Scientist: The target is a barstar (barnase inhibitor) domain-containing protein from Ancylobacter: MGAVCGIEKQRTASMTALIPDWTEVAAFFEPDGRLRDLYVLDAGPDGWQAVIDGLRALDPPAVFEIDGEPGLMPDRIEDVFAVWKRASPSLRWHAGNVVINLHFFRSDDIEFDIDPSDVCEPEDWQALGRFMLWLAGRAQRPVILTPENKPDDILLFCRGAGAAIEVNLTTED

The starting binder is a nanobody, numbered sequentially along its chain: QVQLVETGGGLVQPGGSLRLSCTASGFTSSNGLYTWYRQAPGKQRELVAVIEGPEGITNYTDSVRGRFTISRDNTKNMVYLQMNSLKPEDTAVYYCNVLTATSWGQGTQVTVSS

Predicted starting complex, target first:
């Protein structure tokens, strides 16, 4: 049973919400000195391209950086990855108060991180949840939230485009 | 800055219909996510419908599925909620939101009462 600072076990109702209520997820965002990761697993080149096209088209747009300085993101994902030959590419966006950092680490998976201290009240979670739904729709792939660098330790997941966000309640896995 | 204006609420009898509209200004269409939330007295605001992606993929909370239909017009930055077979439980202030919004509109009151 998960708990927030000694809070007694909650009772799970039949939950059909598109984004789970803050009380169901707050424990996942308690600051512990570590980040939280969002993964789009097995996105491949097409999923990557769809996501960066979507992020480029936002208003305000996500900020592309080269060695931490603002720069112009290439149109094609292949050319974005090629930046690694000379510099470190990254991209930053804000879902409300939540800073979301995109890293170009792998061509198969898409990895973002967030600081759990940015998610401290219900509206912060709703903003992040909307981003998770948007991301699943853009990539047409599952989106998961995990502890830092632990893609097998799924806390929250969205199975794909049009799916709700689900809390992983299994303690045996 | 995104500004959201909801309209179309009103008083209806159970079984009736209403169509809500939302104008979102201060951004261009980005194939983004559009949502409708509602907040009943004494309750937290809840997401009831979403439309997302270039193809307009939709989902709904179970309490409204089959009765409510979300749609959008990206060229006008408008989103709509067609509400049919309304029930007293649907009484709430309805709010729209979009992926990039940082604040809520004033909402539009829907009251379902005989």
């Amino acid at each position: 049973m998960g708990a927030v600072c000694g809070i007694e076990k909650q009772r799970t109702a039949s939950m059909t919400a598109l984004i789970p209520d803050w009380t169901e997820v707050a424990a996942f965002f308690e600051p512990d000195g570590r980040l939280r990761d969002l993964y789009v697993l097995d996105a491949g080149p097409d999923g990557w391209q769809a996501v960066i096209d979507g992020l480029r088209a936002l208003d305000p747009p996500a900020v592309f950086e080269i060695d931490g300085e603002p720069g112009l993101m290439p149109d094609r994902i292949e050319d974005v990855f090629a930046v690694w030959k000379r510099a470190s590419p990254s991209l930053r966006w804000h879902a409300g108060n939540v800073v979301i950092n995109l890293h170009f680490f792998r061509s198969d998976d898409i990895e973002f991180d967030i600081d759990p201290s940015d998610v401290c009240e219900p509206e912060d979670w709703q903003a992040l949840g909307r981003f998770m739904l948007w991301l699943a729709g853009r990539a047409q792939r599952p989106v998961i939230l995990t502890p830092e660098n632990k893609p097998d330790d799924i806390l929250l997941f969205c199975r794909g485009a049009g799916a709700a966000i689900e809390v992983n309640l299994t303690t045996e896995d | 800055q995104v500004q959201l204006v909801e309209t179309g609420g009103g008083l209806v009898q159970p079984g009736g219909s209403l169509r809500l509209s939302c104008t979102a200004s201060g951004f261009t269409s980005s194939n983004g996510l559009y949502t409708w939330y509602r907040q009943a007295p004494g309750k937290q605001r809840e997401l009831v419908a979403v439309i997302e992606g270039p193809e307009g993929i939709t989902n709904y909370t179970d309490s409204v599925r089959g009765r409510f239909t979300i749609s959008r017009d990206n060229t006008k930055n408008m989103v709509y909620l067609q509400m049919n077979s309304l029930k007293p439980e649907d009484t709430a202030v309805y709010y729209c939101n979009v992926l990039t919004a940082t604040s809520w509109g004033q909402g539009t009151q829907v009251t379902v009462s005989s």

Colleague: All the structures and effects we discuss are computed predictions, plausible but unverified by measurement.

Scientist: The first step is Asn97→Tyr in the binder's CDR3, where asparagine only grazes the target's Arg130. Is this variant predicted to bind more tightly than its parent, the starting design?

Colleague: No, much less tightly. The model cannot place it on the target with confidence, so its contacts are unknown. The aromatic ring may be too bulky for the space beside Arg130. The parent stays.

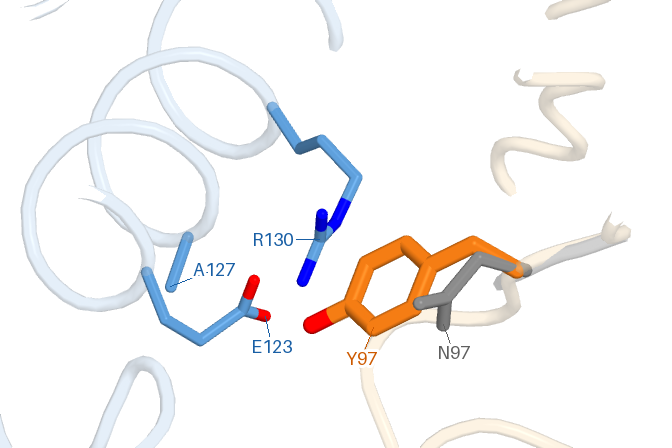
Asn97→Tyr is laid onto the parent's pose, with the old side chain gray, the new one orange and the target's Glu123, Ala127 and Arg130 blue. Dashes in these pictures mark polar contacts in a single prediction; only those that persist from model to model count as bonds in the text.

Scientist: Also in CDR3, Leu99 rests against the target's Trp93, Arg130, Phe131 and Trp134. Would you expect Leu99→Phe to help the binder engage?

Colleague: No, it should hinder engagement severely, so leucine stays. No reliable complex emerges. Phenylalanine might seem a natural partner for an aromatic patch, but its larger, rigid ring probably fits poorly there.

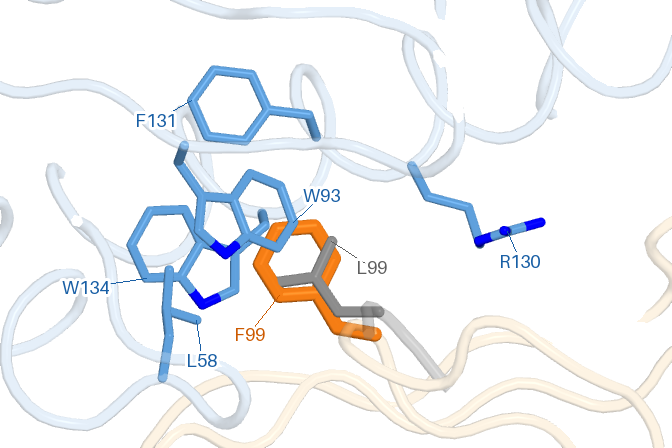
Leu99→Phe is shown with the target's Leu58, Trp93, Arg130, Phe131 and Trp134.

Scientist: In CDR1, Thr28 brushes the target's Asp59. Can you tell me whether Thr28→Lys improves or worsens predicted binding?

Colleague: Neither; it looks neutral and is not kept. Lysine makes the same glancing contact. Opposite charges can attract, but a flexible side chain that probably stays surrounded by water may gain little from that.

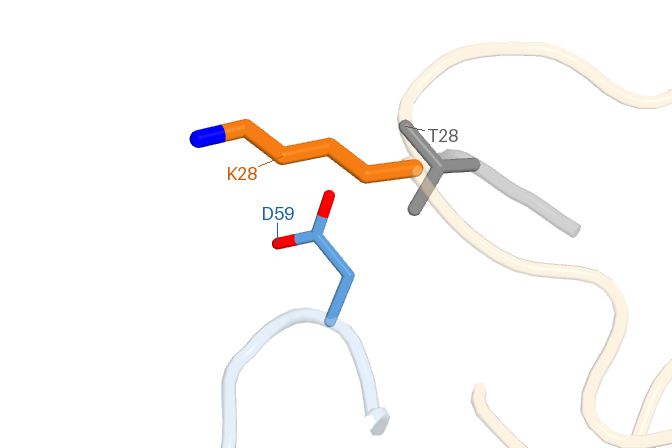
Thr28→Lys is shown with the target's Asp59.

Scientist: Leu99→Gly removes the binder side chain that lies against the target's Arg130 and its aromatic neighbours. Does that strengthen binding in the model?

Colleague: No, predicted binding gets weaker, and the parent is unchanged. The variant's placement is uncertain. Glycine presumably gives up leucine's hydrophobic packing, and it may also loosen the CDR3 backbone.

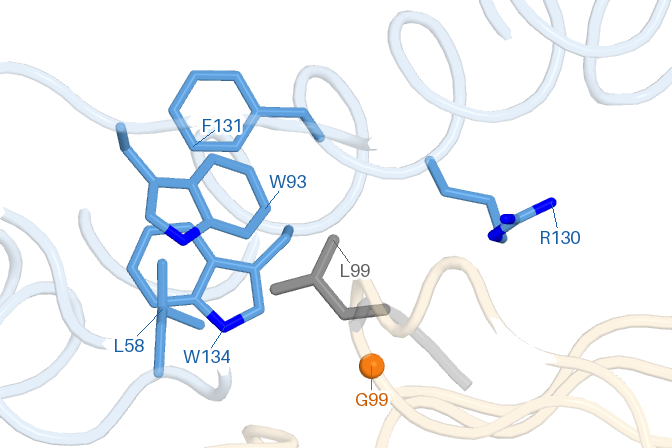
Leu99→Gly is shown with the target's Leu58, Trp93, Arg130, Phe131 and Trp134.

Scientist: Back at the binder's Asn97, with its faint contact to the target's Arg130, is the Asn97→Leu variant expected to bind more tightly than the parent?

Colleague: Yes, more tightly, and it becomes the new parent. Leu97 now packs against Arg130. Arginine has a hydrocarbon stretch below its charged tip, and leucine plausibly offers it a nonpolar surface while staying close to asparagine in size.

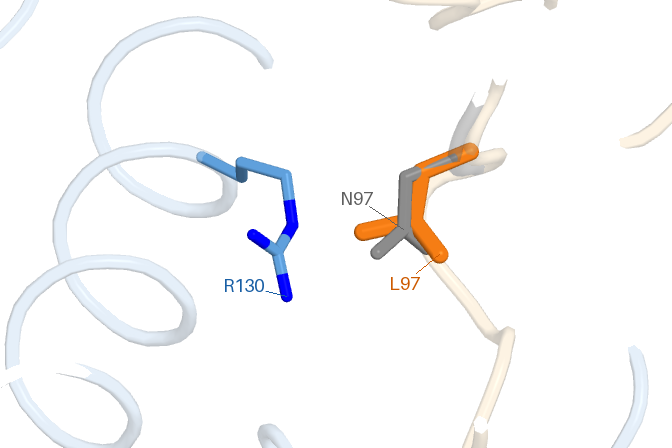
Asn97→Leu is shown with the target's Arg130.

Scientist: With the binder's Leu97 now against the target's Arg130, would you expect Leu97→Phe to help engagement?

Colleague: No, it should hinder it greatly, so Leu97 is retained. The model finds no convincing bound arrangement. Aromatic rings can stack on arginine, yet both phenylalanine and tyrosine fare badly here, which suggests that the trouble is the ring's bulk and not tyrosine's hydroxyl.

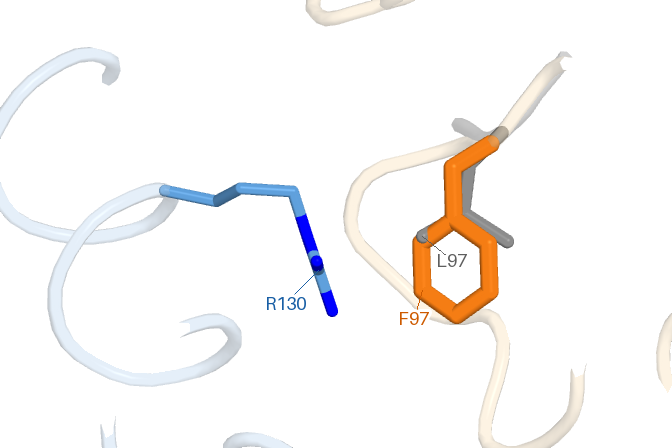
Leu97→Phe is shown with the target's Arg130.

Scientist: In CDR2, Ile57 leans on Ala161 in a target loop. Can you tell me whether Ile57→Met improves or worsens binding?

Colleague: It worsens predicted binding, so isoleucine stays. Methionine still meets Ala161 and also reaches the target's Gly162, so the contacts alone do not explain the loss. One possibility is that its more flexible chain costs more to hold in place.

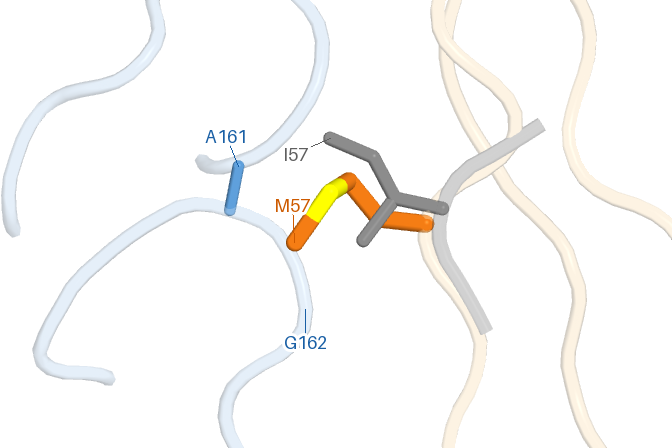
Ile57→Met is shown with the target's Ala161 and Gly162.

Scientist: Leu97→Asp puts a negative charge where the binder's leucine meets the target's Arg130. Does it strengthen binding?

Colleague: No, binding is predicted to get far weaker, and the parent stands. There is no dependable structure in which to look for a salt bridge. Aspartate loses the nonpolar surface, and partly burying its charge may cost more than the arginine repays. That would also explain why uncharged asparagine is tolerated.

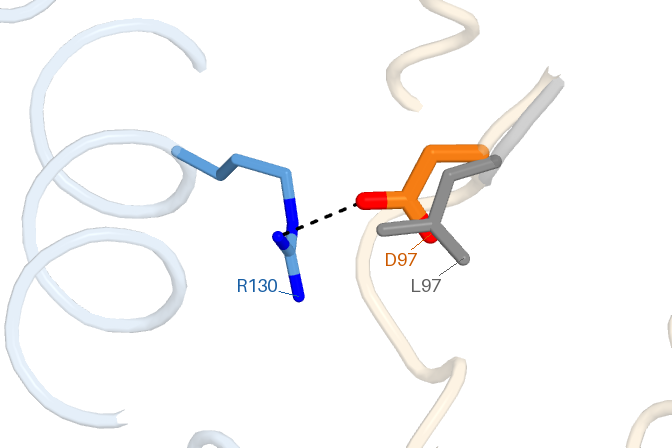
Leu97→Asp is shown with the target's Arg130.

Scientist: Leu33 in CDR1 sits against Arg130, Leu133 and Trp134 on a target helix. Does the Leu33→Ile variant bind more tightly than the parent in the model?

Colleague: No, far less tightly, so it is dropped. Its position on the target is unresolved. Isoleucine has the same atoms as leucine but branches next to the backbone, so the likely problem is shape, either against the helix or within the binder itself.

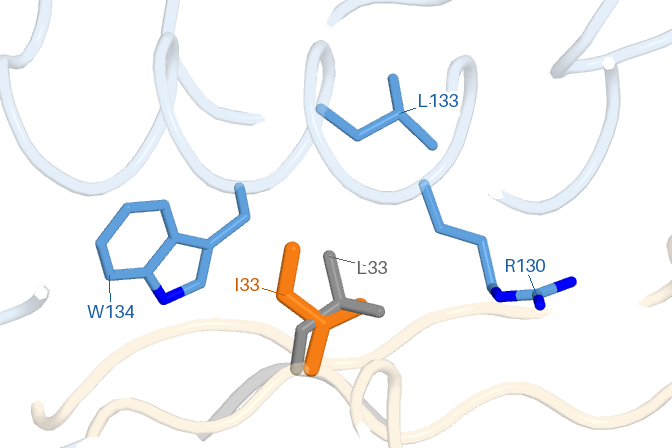
Leu33→Ile is laid onto the parent's pose, with the target's Arg130, Leu133 and Trp134.

Scientist: Asn59 in CDR2 touches the target's Leu18 and Gly162, and hydrogen-bonds to the Gly162 backbone. Would you expect Asn59→His to help the binder engage?

Colleague: No, it should be a major hindrance, and asparagine stays. No trustworthy binding mode appears. Histidine can form hydrogen bonds too, but its ring is larger and places its polar atoms differently, so it may miss the backbone group that the amide reaches.

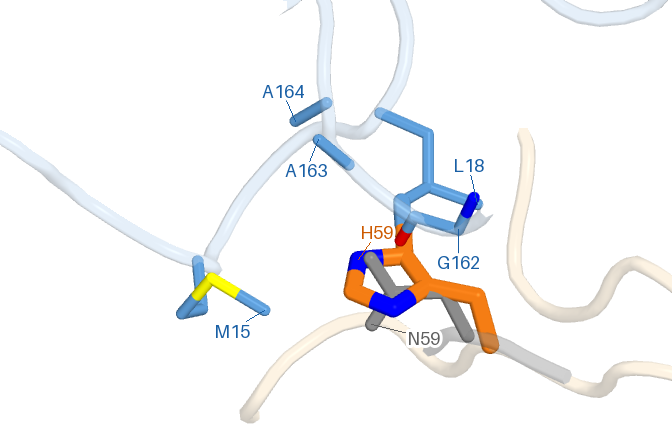
Asn59→His is shown with the target's Met15, Leu18, Gly162, Ala163 and Ala164.

Scientist: In the current parent, Leu99 contacts the target's Trp93, Arg130 and Trp134. Can you tell me whether Leu99→Val improves or worsens binding?

Colleague: It worsens predicted binding sharply and is discarded. Again the complex is too uncertain to read. Valine is shorter, but lost reach is unlikely to be the whole story, since glycine does less harm. Its branch near the backbone may also fit awkwardly. Together with phenylalanine, these results suggest a site suited to leucine's particular shape.

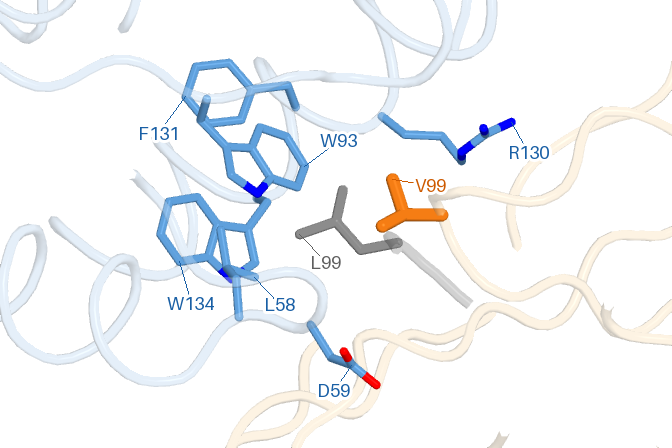
Leu99→Val is shown with the target's Leu58, Asp59, Trp93, Arg130, Phe131 and Trp134.

Scientist: Glu52 in CDR2 hydrogen-bonds to the backbone of the target's Gly162. Does Glu52→Gln strengthen binding?

Colleague: Yes, it strengthens predicted binding, making Glu52→Gln/Asn97→Leu the parent. Gln52 trades that bond for light contacts with the target's Leu133, Trp134, Gly137 and Arg138, while the binder's Val50 loses its packing against the target's Leu18. These changes do not obviously add up to a gain. Perhaps a neutral amide is easier to shield from water beside this helix than a charged carboxylate.

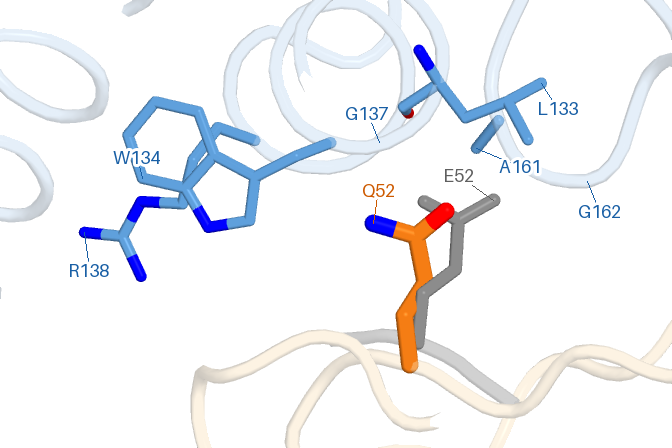
Glu52→Gln is shown with the target's Leu133, Trp134, Gly137, Arg138, Ala161 and Gly162.

Scientist: Tyr34 in CDR1 has no consistent contact with the target. Is the Tyr34→Gln variant predicted to bind more tightly than the parent?

Colleague: No, about as tightly, and tyrosine stays. Glutamine makes no lasting contact either. The side chain probably lies outside the interface, where even losing an aromatic ring can matter little.

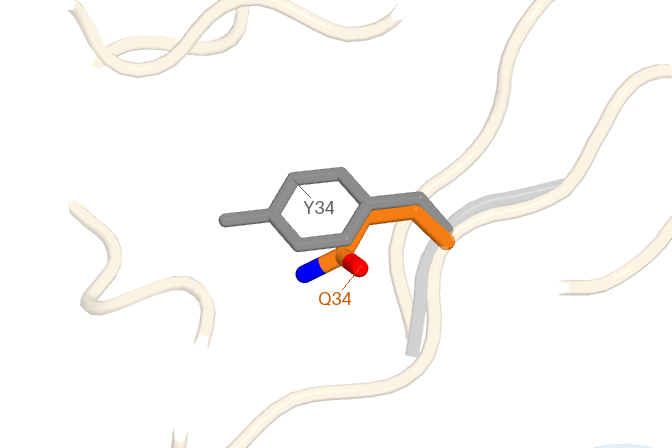
Tyr34→Gln is shown with no target residue close enough to draw.

Scientist: Glu55 in CDR2 also lacks a regular partner on the target. Would you expect Glu55→Asp to help engagement?

Colleague: No, engagement seems unaffected in the model, so the mutation is not adopted. Aspartate finds no regular partner either. It keeps the charge on a shorter side chain, which presumably changes little from the target's side.

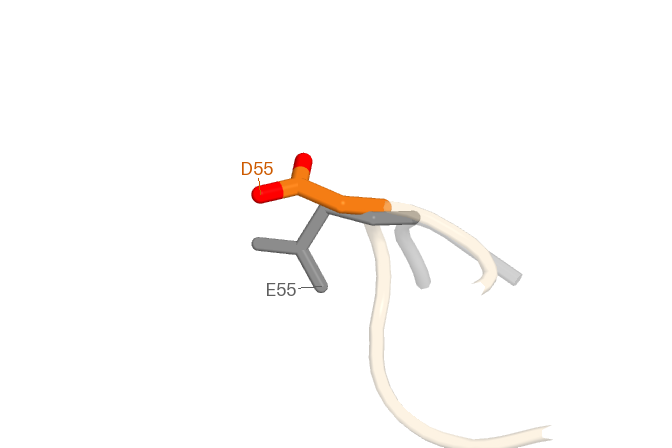
Glu55→Asp is shown with no target residue close enough to draw.

Scientist: Ser30 in CDR1 makes no persistent contact with the target. Can you tell me whether Ser30→Asp improves or worsens binding?

Colleague: It improves predicted binding and is carried into the parent. Asp30 has no persistent contact either, so direct contacts do not explain the gain. It might favor a useful shape of CDR1 or act through longer-range electrostatics, but both ideas are conjecture.

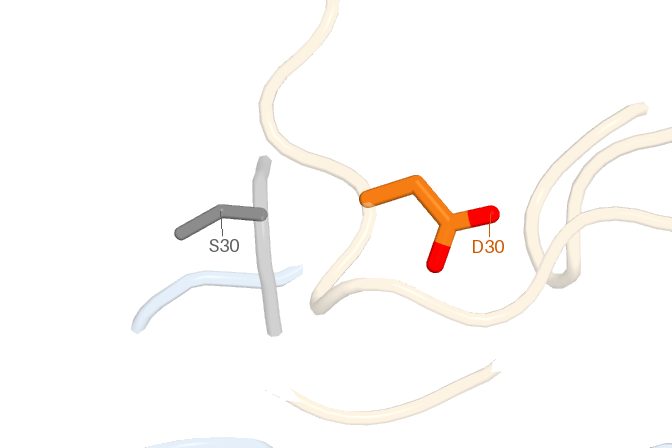
Ser30→Asp is shown with the old binder laid onto the new pose and no target residue close enough to draw.

Scientist: In this new parent, Glu55 just reaches the target's Gln140. Does Glu55→Asp strengthen binding in this setting?

Colleague: No, predicted binding stays about the same, and glutamate remains. Aspartate also skims Gln140, a contact probably too marginal for side-chain length to matter.

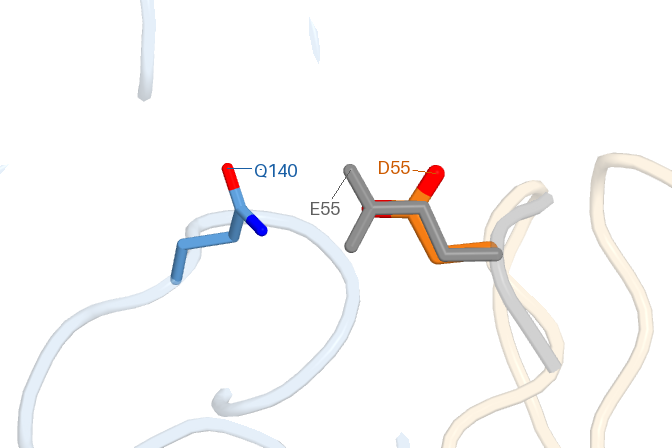
Glu55→Asp is shown with the target's Gln140.

Scientist: Which design comes out best overall?

Colleague: The one carrying Ser30→Asp/Glu52→Gln/Asn97→Leu. It is predicted to bind far better than the starting design, and its interface is modelled with confidence.

Its sequence is: QVQLVETGGGLVQPGGSLRLSCTASGFTSDNGLYTWYRQAPGKQRELVAVIQGPEGITNYTDSVRGRFTISRDNTKNMVYLQMNSLKPEDTAVYYCLVLTATSWGQGTQVTVSS

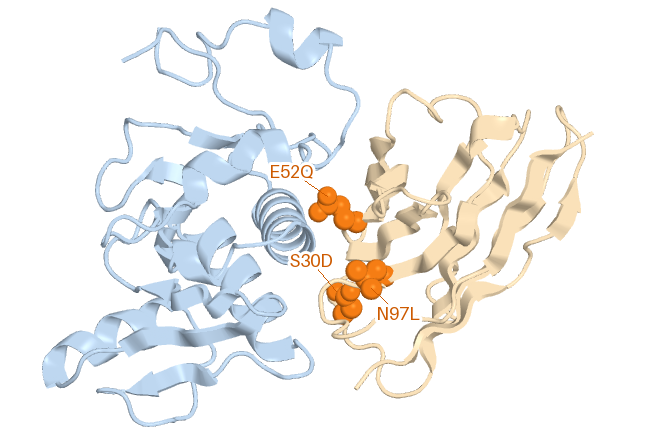
The whole final complex is shown with the target pale blue, the binder pale orange and the side chains that differ from the start as orange spheres.

Scientist: What does this target want from a binder, then?

Colleague: The predictions favor closely fitted, medium-sized nonpolar side chains around the target helix bearing Arg130, Leu133 and Trp134. The binder's Leu33 covers those residues, Leu97 lies against Arg130, and Leu99 meets Arg130, Trp134 and the strand residue Trp93. Leucine does best among the residues tried at each of these positions.

Beside that core, neutral amides are favored in CDR2. In the final model, Gln52 hydrogen-bonds to the backbone of the target's Leu133, and Asn59 to that of Gly162. Isoleucine is preferred to methionine at binder position 57, against the target's Ala161. Aspartate is preferred to serine at binder position 30, for reasons that remain unclear.

Scientist: What holds the rest of the interface, and what should a designer avoid?

Colleague: The binder's Phe27 and Thr100 rest on the target's Asp59, while its Ser29 and Asn31 hydrogen-bond to the target backbone at Ala57 and Gly54. The nanobody framework takes part too: Tyr37 hydrogen-bonds to the target's Gln126 and Arg130, Arg45 and Trp104 pair with the target's Glu123, and Leu47 covers the target's Leu18 and Ile19. None of these binder positions is varied here, so their individual importance is untested.

The predictions argue against aromatic rings at binder positions 97 and 99, branching near the backbone at 33 and 99, glycine at 99 and histidine at 59. They also give no reward for simply placing an opposite charge near a charged target residue, as with Lys28 or Asp97 on the binder. What they favor is leucine's shape in the core, with uncharged amides alongside to meet the target's backbone.